Mutating a minibinder against a universal stress protein

The target was a universal stress protein from Paenibacillus psychroresistens.

Target sequence: MNSRVLYPQYGGASMIYSKILVAYDGSLESEEAMKHAILLCEYFPGATLLVLHTFMLPTFMLGEAMIASSAEANAEAYAHAEAIVDNARVLIASTPNASVELILGKAGETIVAQSKDRFFDLIVIGSRGIGGMRELMLGSVSHYVVQHALIPVLVVK

Starting binder sequence: GDVIVELPNKVLLAVRFEAQGEAQPLEIELPLTPDSRAVAEELRAAAQRVRAAARRAGPEKVTLEDLLRAFFKRLQEVLARDKRRRAAR

Modelled complex:
Amino acid sequence: MNSRVLYPQYGGASMIYSKILVAYDGSLESEEAMKHAILLCEYFPGATLLVLHTFMLPTFMLGEAMIASSAEANAEAYAHAEAIVDNARVLIASTPNASVELILGKAGETIVAQSKDRFFDLIVIGSRGIGGMRELMLGSVSHYVVQHALIPVLVVK
Amino acid sequence: GDVIVELPNKVLLAVRFEAQGEAQPLEIELPLTPDSRAVAEELRAAAQRVRAAARRAGPEKVTLEDLLRAFFKRLQEVLARDKRRRAAR
Repeated sequence: MNSRVLYPQYGGASMIYSKILVAYDGSLESEEAMKHAILLCEYFPGATLLVLHTFMLPTFMLGEAMIASSAEANAEAYAHAEAIVDNARVLIASTPNASVELILGKAGETIVAQSKDRFFDLIVIGSRGIGGMRELMLGSVSHYVVQHALIPVLVVK
Repeated sequence: GDVIVELPNKVLLAVRFEAQGEAQPLEIELPLTPDSRAVAEELRAAAQRVRAAARRAGPEKVTLEDLLRAFFKRLQEVLARDKRRRAAR
């Protein structure tokens, strides 16, 4: 069944634009979240999608002191993060209003801050695990985001 | 069925779509406002209407993606309207 049967044709008079932020870390769960975010954008051609990947540089602790990682370790972390971004670019290649950004920072905090500071309308994020009475159990990043976000969050299971 | 849970600082709607042996559970978490419960109820009703339309069209003819497209259309419409209502206050 094509989408025209279930709802009106796109291109109506509405000028409602949605700014959508999707968190992506290369996992199957985040890939599913991205696919759903792309689907959200297809109906509203004026909607925009930001695929956000965050990463941290490695650090070491010596006693109470925090020691910065080596240049080689930092380069490896950056290369890994760039590979994840490259995968995201492939996934959005056919989505004209989508872009990918890489930001250094703790994932949950960065996602929430970006959603607020850049005036996003919706956060889309994946989830992990289903168990017990908590069929909707969340991973640590997803849990942080749903607790602290000031805008709606769509969790894709 | 579809579940709405009110929490101290948010309203959660859990919905699940099924078609052709595939399933997709979704959770919509709304920040708590005077309208959040009503928004969640509206989305729950939209999910029910999407399922009813699929039953009328013939369940074997409707894919999971078809259901999600129809629901996501309503989701964006409802959320956009709520955003405008809150901005007008």

All structures and binding outcomes described here are computed predictions, with no affinity measurements behind them.

The first variant changed the binder's Lys10 to Glu and Ala70 to Ser. Lys10, on strand 2, had grazed the target's Val146 and Gln147, while Ala70, on helix 2, had rested against the target's Leu6. The predicted effect was strongly unfavorable for binding. No reliable pose emerged, and such light original contacts did not explain so large a loss. The starting design remained the parent sequence.

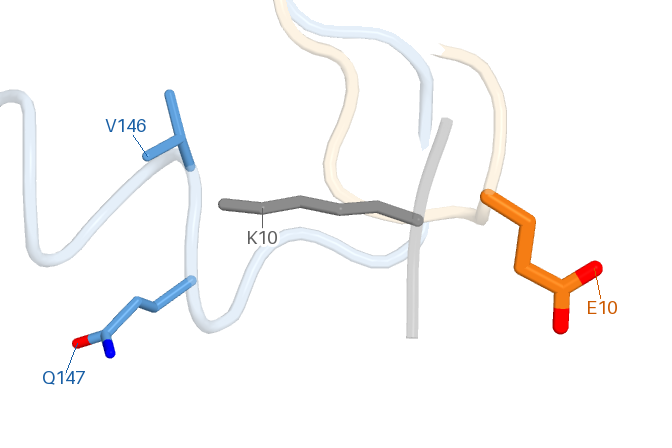
Lys10 to Glu, laid onto the parent's pose near target Val146 and Gln147, with the old side chain gray, the new one orange and target residues blue. Each close-up shows one of several predicted models, with close polar atoms joined by dashes; the description keeps to bonds found in a majority of the models.

The next variant changed Pro25 to Asp and Gln76 to Met. On the binder's strand 3, Pro25 had formed a backbone hydrogen bond with target Lys157. On helix 2, Gln76 had hydrogen-bonded to target Ser18 and the Leu40 backbone while touching Leu40 and Phe44. Once these mutations were introduced, the design became a tighter binder in the model. Asp25 kept the backbone bond, and Met76 gave up the polar contacts to lie against target Ile20, Leu40 and Phe44. A flexible, nonpolar side chain plausibly suited this hydrophobic patch, although the two mutations were not tested separately. Both entered the parent sequence.

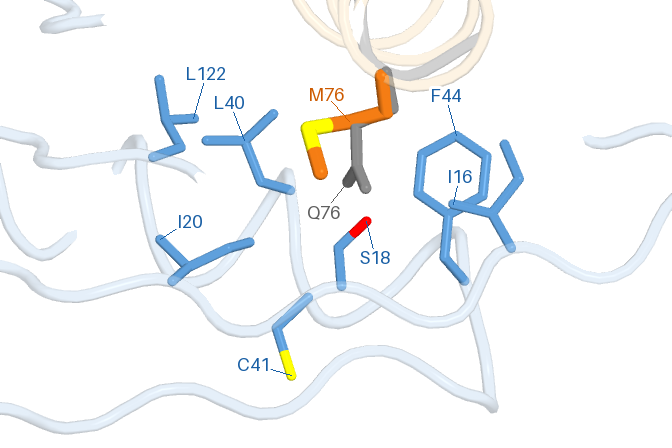
Gln76 to Met, with target Ser18, Ile20, Leu40 and Phe44.

Glu27 to Trp was then paired with Leu67 to Phe. The binder's Glu27 had made a backbone hydrogen bond with target Val155 and a salt bridge with Lys157, whereas Leu67 had no lasting target contact. With these mutations, engagement with the target was predicted to be impaired. Trp27 kept the backbone bond and reached target Leu138 but could not form the salt bridge. Phe67 made no lasting contact either. The bulk of either ring may have been poorly accommodated, and neither was retained.

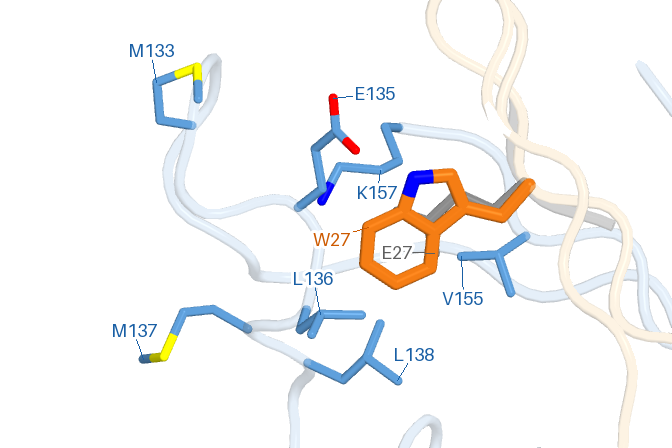
Glu27 to Trp, with target Leu138, Val155 and Lys157.

Another variant changed Glu65 to Asn and Met76 to Phe, both on the binder's helix 2. Glu65 had touched target Leu39, and Met76 had lain against Ile20, Leu40 and Phe44. Following these mutations, the complex showed severely impaired predicted binding. Asn65 scarcely reached Leu39, while Phe76 contacted target Met15 and Phe44 but lost Ile20 and Leu40. The rigid ring perhaps could not settle where methionine had, though Asn65 may also have contributed. The parent sequence was kept.

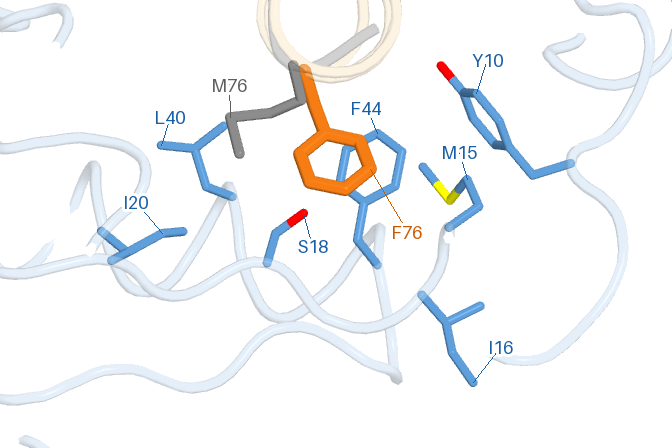
Met76 to Phe, with target Met15, Ile20, Leu40 and Phe44.

Glu27 to Ile came next, together with Phe72 to Tyr. The binder's Glu27 had paired with target Val155 and Lys157, and Phe72, on helix 2, had sat among target His36, Leu39, Leu40 and Leu154. The computed effect was roughly neutral for binding. Ile27 kept the backbone bond and touched target Leu136, while Tyr72 retained the ring's contacts and added a hydrogen bond to His36. The salt bridge at position 27 therefore seemed dispensable, unless these new contacts had offset its loss. Neither mutation was carried forward.

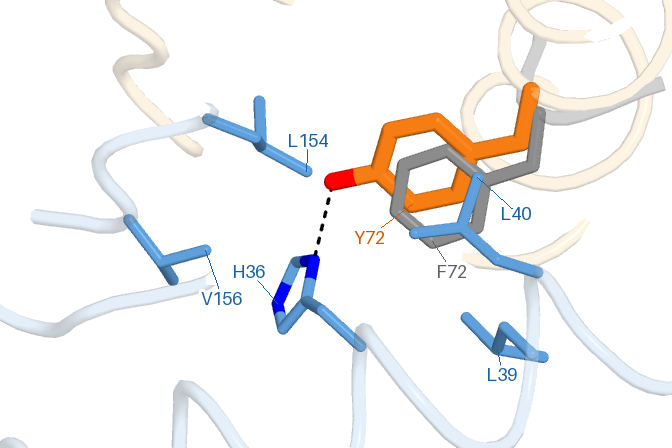
Phe72 to Tyr, with target His36, Leu39, Leu40 and Leu154.

The binder's Val5 was then changed to Glu, and Asp25 back to Pro. Val5, on strand 1, had no regular contact with the target, and Asp25 had bonded to the backbone of target Lys157. Once these mutations were in place, the modelled binder was neither appreciably tighter nor weaker. Glu5 also made no regular contact, and Pro25 kept the backbone bond. Position 25 thus appeared to work through its main chain, which hinted that Met76 had supplied the earlier gain. The parent sequence was unchanged.

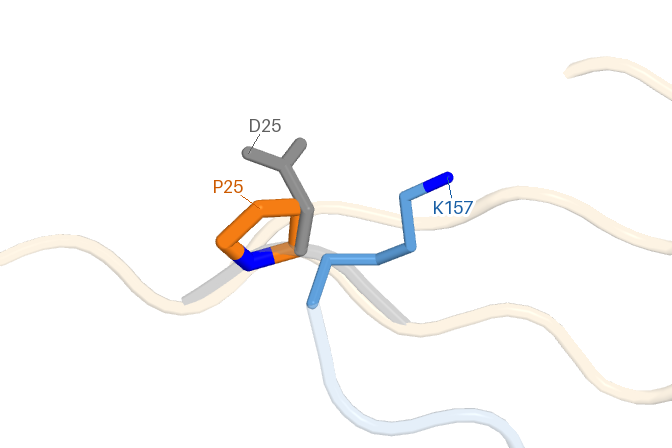
Asp25 to Pro, with target Lys157.

The following variant changed Glu29 to Tyr and Ala80 to Asp. On the binder's strand 3, Glu29 had touched target Val146 and bonded to the Val153 backbone. On helix 2, Ala80 had only brushed target Ile16. When the binder took on both mutations, its predicted engagement was enhanced. Tyr29 kept those contacts and extended onto target Val155. Asp80 lay against target Met15 and Tyr17 and hydrogen-bonded to the backbone of Ile16 and Tyr17, while the binder's Met76 and Leu79 also gained contact with Tyr17. The ring probably covered the valines better, and the carboxylate may have steadied the target loop by accepting bonds from its amides. Both mutations joined the parent sequence.

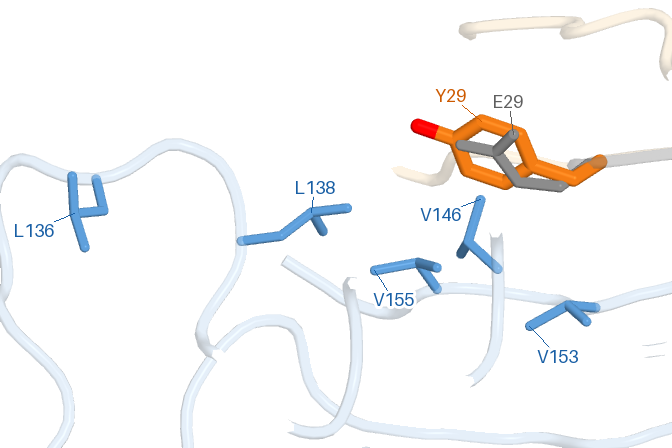
Glu29 to Tyr, with target Val146, Val153 and Val155.

Pro31 to Met was next combined with Met76 to Arg. The binder's Pro31, on strand 3, had nestled against target Leu150, Ile151 and Pro152, and Met76 against Tyr17, Ile20, Leu40 and Phe44. Following these mutations, modelled binding was greatly impaired. The binder shifted, leaving Met31 just within reach of target Val146 and Arg76 of Met15. Its Gln24 also lost hold of target His36. Placing a charge in a hydrophobic patch was a likely cause, as was removing the compact proline. Both mutations were discarded.

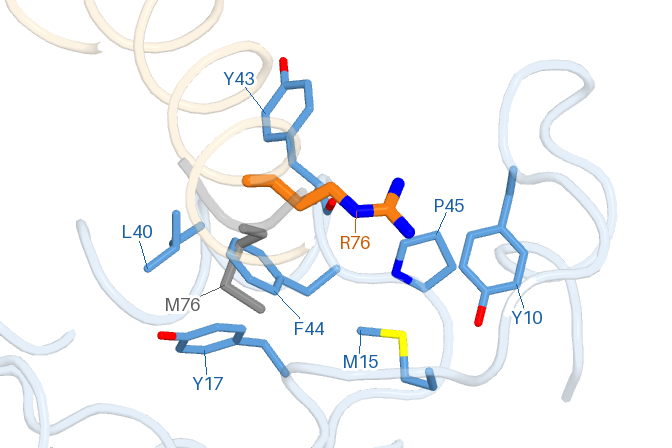
Met76 to Arg, with target Met15, Tyr17, Leu40 and Phe44.

A further variant changed Ile28 to Ser and Lys83 to Arg. Ile28, on the binder's strand 3, had packed against target Leu154. Lys83, on helix 2, had touched target Ile16 and Tyr17, bonded to the Ile16 backbone and formed a salt bridge with Asp121. The predicted effect was highly unfavorable for binding. The model found no dependable pose. Arginine preserved the charge, so suspicion fell more on the small, polar serine replacing a hydrophobic strand residue, but the two could not be separated. The parent sequence stood.

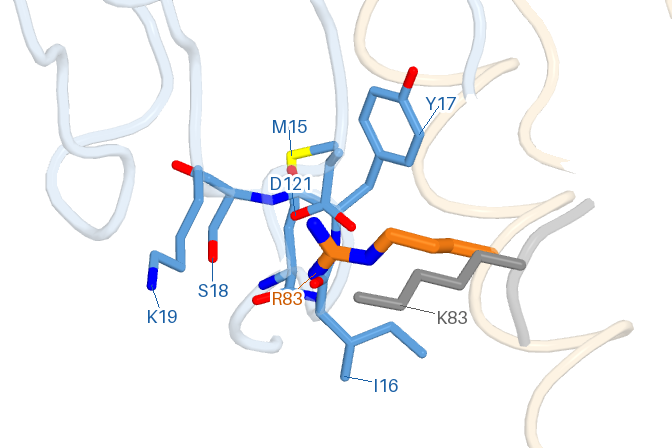
Lys83 to Arg, laid onto the parent's pose near target Ile16, Tyr17 and Asp121.

Tyr29 to Phe was then tested with Leu79 to Met. The binder's Tyr29 had covered target Val146 and Val155, and Leu79, on helix 2, had touched target Tyr17. Once these mutations were made, the binder was predicted to be about as tight as before. Both new residues kept the same partners, suggesting that the hydroxyl of Tyr29 added little and that either nonpolar side chain served at position 79. Neither was adopted.

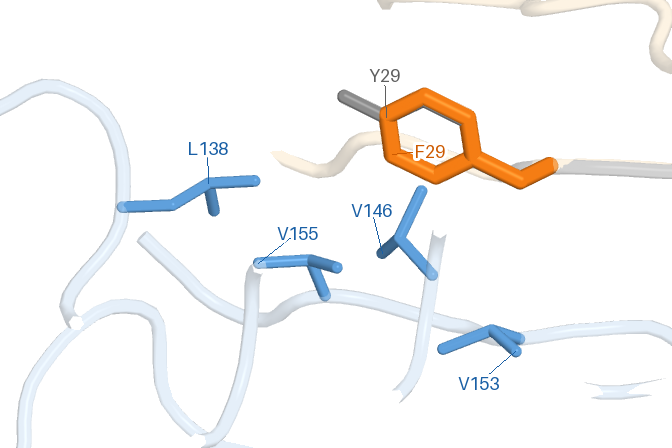
Tyr29 to Phe, with target Val146, Val153 and Val155.

The next pair was Tyr29 back to Glu and Asp80 to Ser. The binder's Tyr29 had lain on the target's Val146 and Val155, while Asp80 had held the target loop from Met15 to Tyr17. With this pair, computed engagement was impaired. Glu29 no longer reached Val155, and Ser80 touched target Ile16 without hydrogen-bonding to the loop. This supported the value of Tyr29 and Asp80 together without showing which mattered more. The parent sequence kept both.

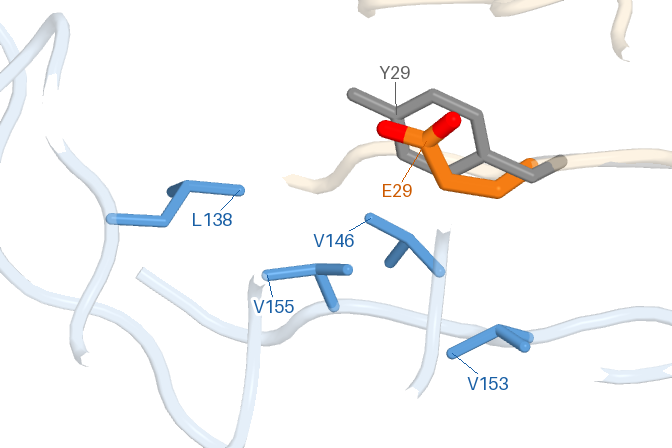
Tyr29 to Glu, with target Val146, Val153 and Val155.

Glu65 to Val was then introduced with Phe72 to Tyr. The binder's Glu65 had touched target Leu39, and Phe72 had contacted His36, Leu39, Leu40 and Leu154. Following these mutations, the complex showed essentially unchanged predicted binding. Val65 still met Leu39, and Tyr72 again bonded to His36, but several binder contacts with target Tyr17 were lost. For a second time the added hydroxyl brought no evident gain, perhaps because its bond merely replaced one to water. The variant was set aside.

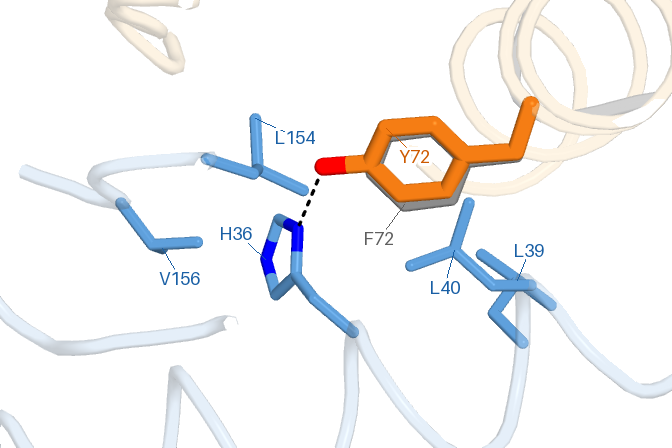
Phe72 to Tyr, with target His36, Leu39, Leu40 and Leu154.

Another variant changed Gln24 to Glu and Leu68 to Ala. Both binder residues had touched target His36, Gln24 with a hydrogen bond from strand 3 and Leu68 from helix 2. The modelled effect was close to neutral for binding. Glu24 preserved the hydrogen bond, whereas Ala68 only skimmed target His36 and Leu39. The leucine's contact seemed to be a minor one, unless the glutamate had compensated. The parent sequence stayed as it was.

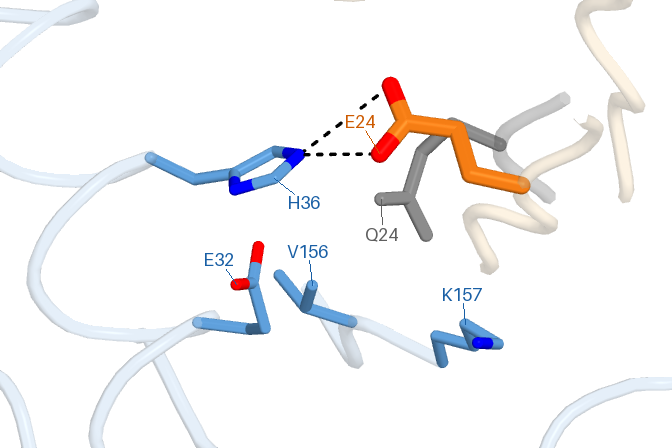
Gln24 to Glu, with target Glu32, His36 and Lys157.

Leu79 to Ala was next paired with Arg84 to Tyr, both on the binder's helix 2. Leu79 had touched target Tyr17, while Arg84 had touched Ile16 and hydrogen-bonded to the Ser14 backbone. Once these mutations were introduced, the design became a weaker binder in the prediction. Ala79 made only faint contact with target Asp121 and Leu122, and Tyr84 met target Tyr7 instead of the loop around Ile16. The binder's Asp80 came close to the like-charged Asp121, and its Arg69 lost a salt bridge with target Glu42. A looser grip on the loop probably contributed, and neither mutation was kept.

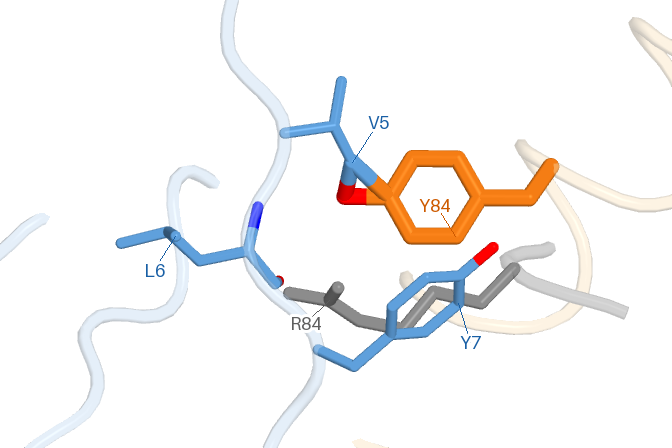
Arg84 to Tyr, with the parent binder laid onto the variant's pose near target Val5, Leu6 and Tyr7.

Asp25 to Pro and Met76 to Gln then restored two of the binder's starting residues. Asp25 had bonded to the backbone of target Lys157, and Met76 had contacted Tyr17, Ile20, Leu40 and Phe44. With these reversions, engagement was predicted to be largely preserved. Pro25 kept the backbone bond, and Gln76 recovered its hydrogen bonds to target Ser18 and the Leu40 backbone. The earlier advantage of Asp25 and Met76 apparently faded once Tyr29 and Asp80 were present. The parent sequence was retained.

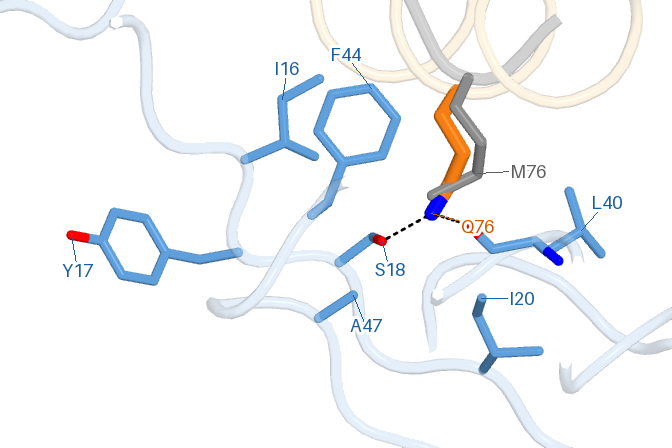
Met76 to Gln, with target Tyr17, Ser18, Ile20, Leu40 and Phe44.

The best design overall carried Pro25 to Asp, Glu29 to Tyr, Gln76 to Met and Ala80 to Asp. It was predicted to bind far better than the starting design, with a confidently modelled interface.

Final binder sequence: GDVIVELPNKVLLAVRFEAQGEAQDLEIYLPLTPDSRAVAEELRAAAQRVRAAARRAGPEKVTLEDLLRAFFKRLMEVLDRDKRRRAAR

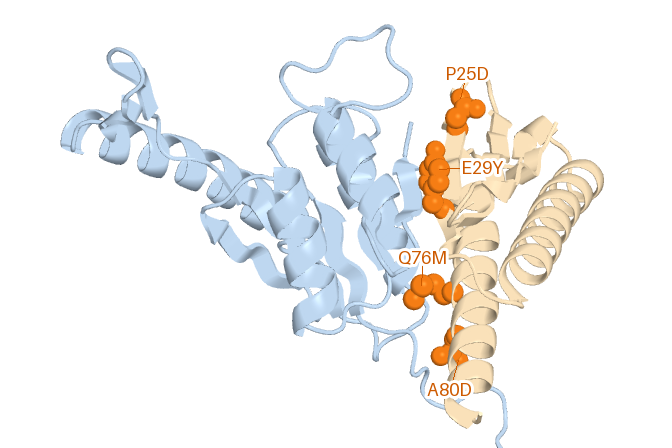
The final complex, with the target pale blue, the binder pale orange and side chains that differ from the start as orange spheres.

The predictions favored a binder whose strand 3 paired, through the backbone at positions 25, 27 and 29, with target Lys157, Val155 and Val153. Along that strand they favored hydrophobic Ile28 against target Leu154, an aromatic ring at 29 over Val146 and Val155, and Pro31 beside Leu150 to Pro152. On helix 2 they favored Phe or Tyr at 72 and flexible, uncharged Met or Gln at 76, both positions facing the patch around target Leu40. The target loop from Ser14 to Tyr17 was best met by Leu or Met at 79, with Asp80, Lys83 and Arg84 bonding to its backbone and Lys83 also pairing with target Asp121.

Binder positions 24, 25 and 68 appeared more tolerant. The predictions argued against Phe or Arg at 76, Ser at 28, Met at 31, Trp at 27, small side chains at 79 and 80, Tyr at 84, and the combination of Glu10 with Ser70. Each warning came from paired mutations, so none established the effect of a single residue.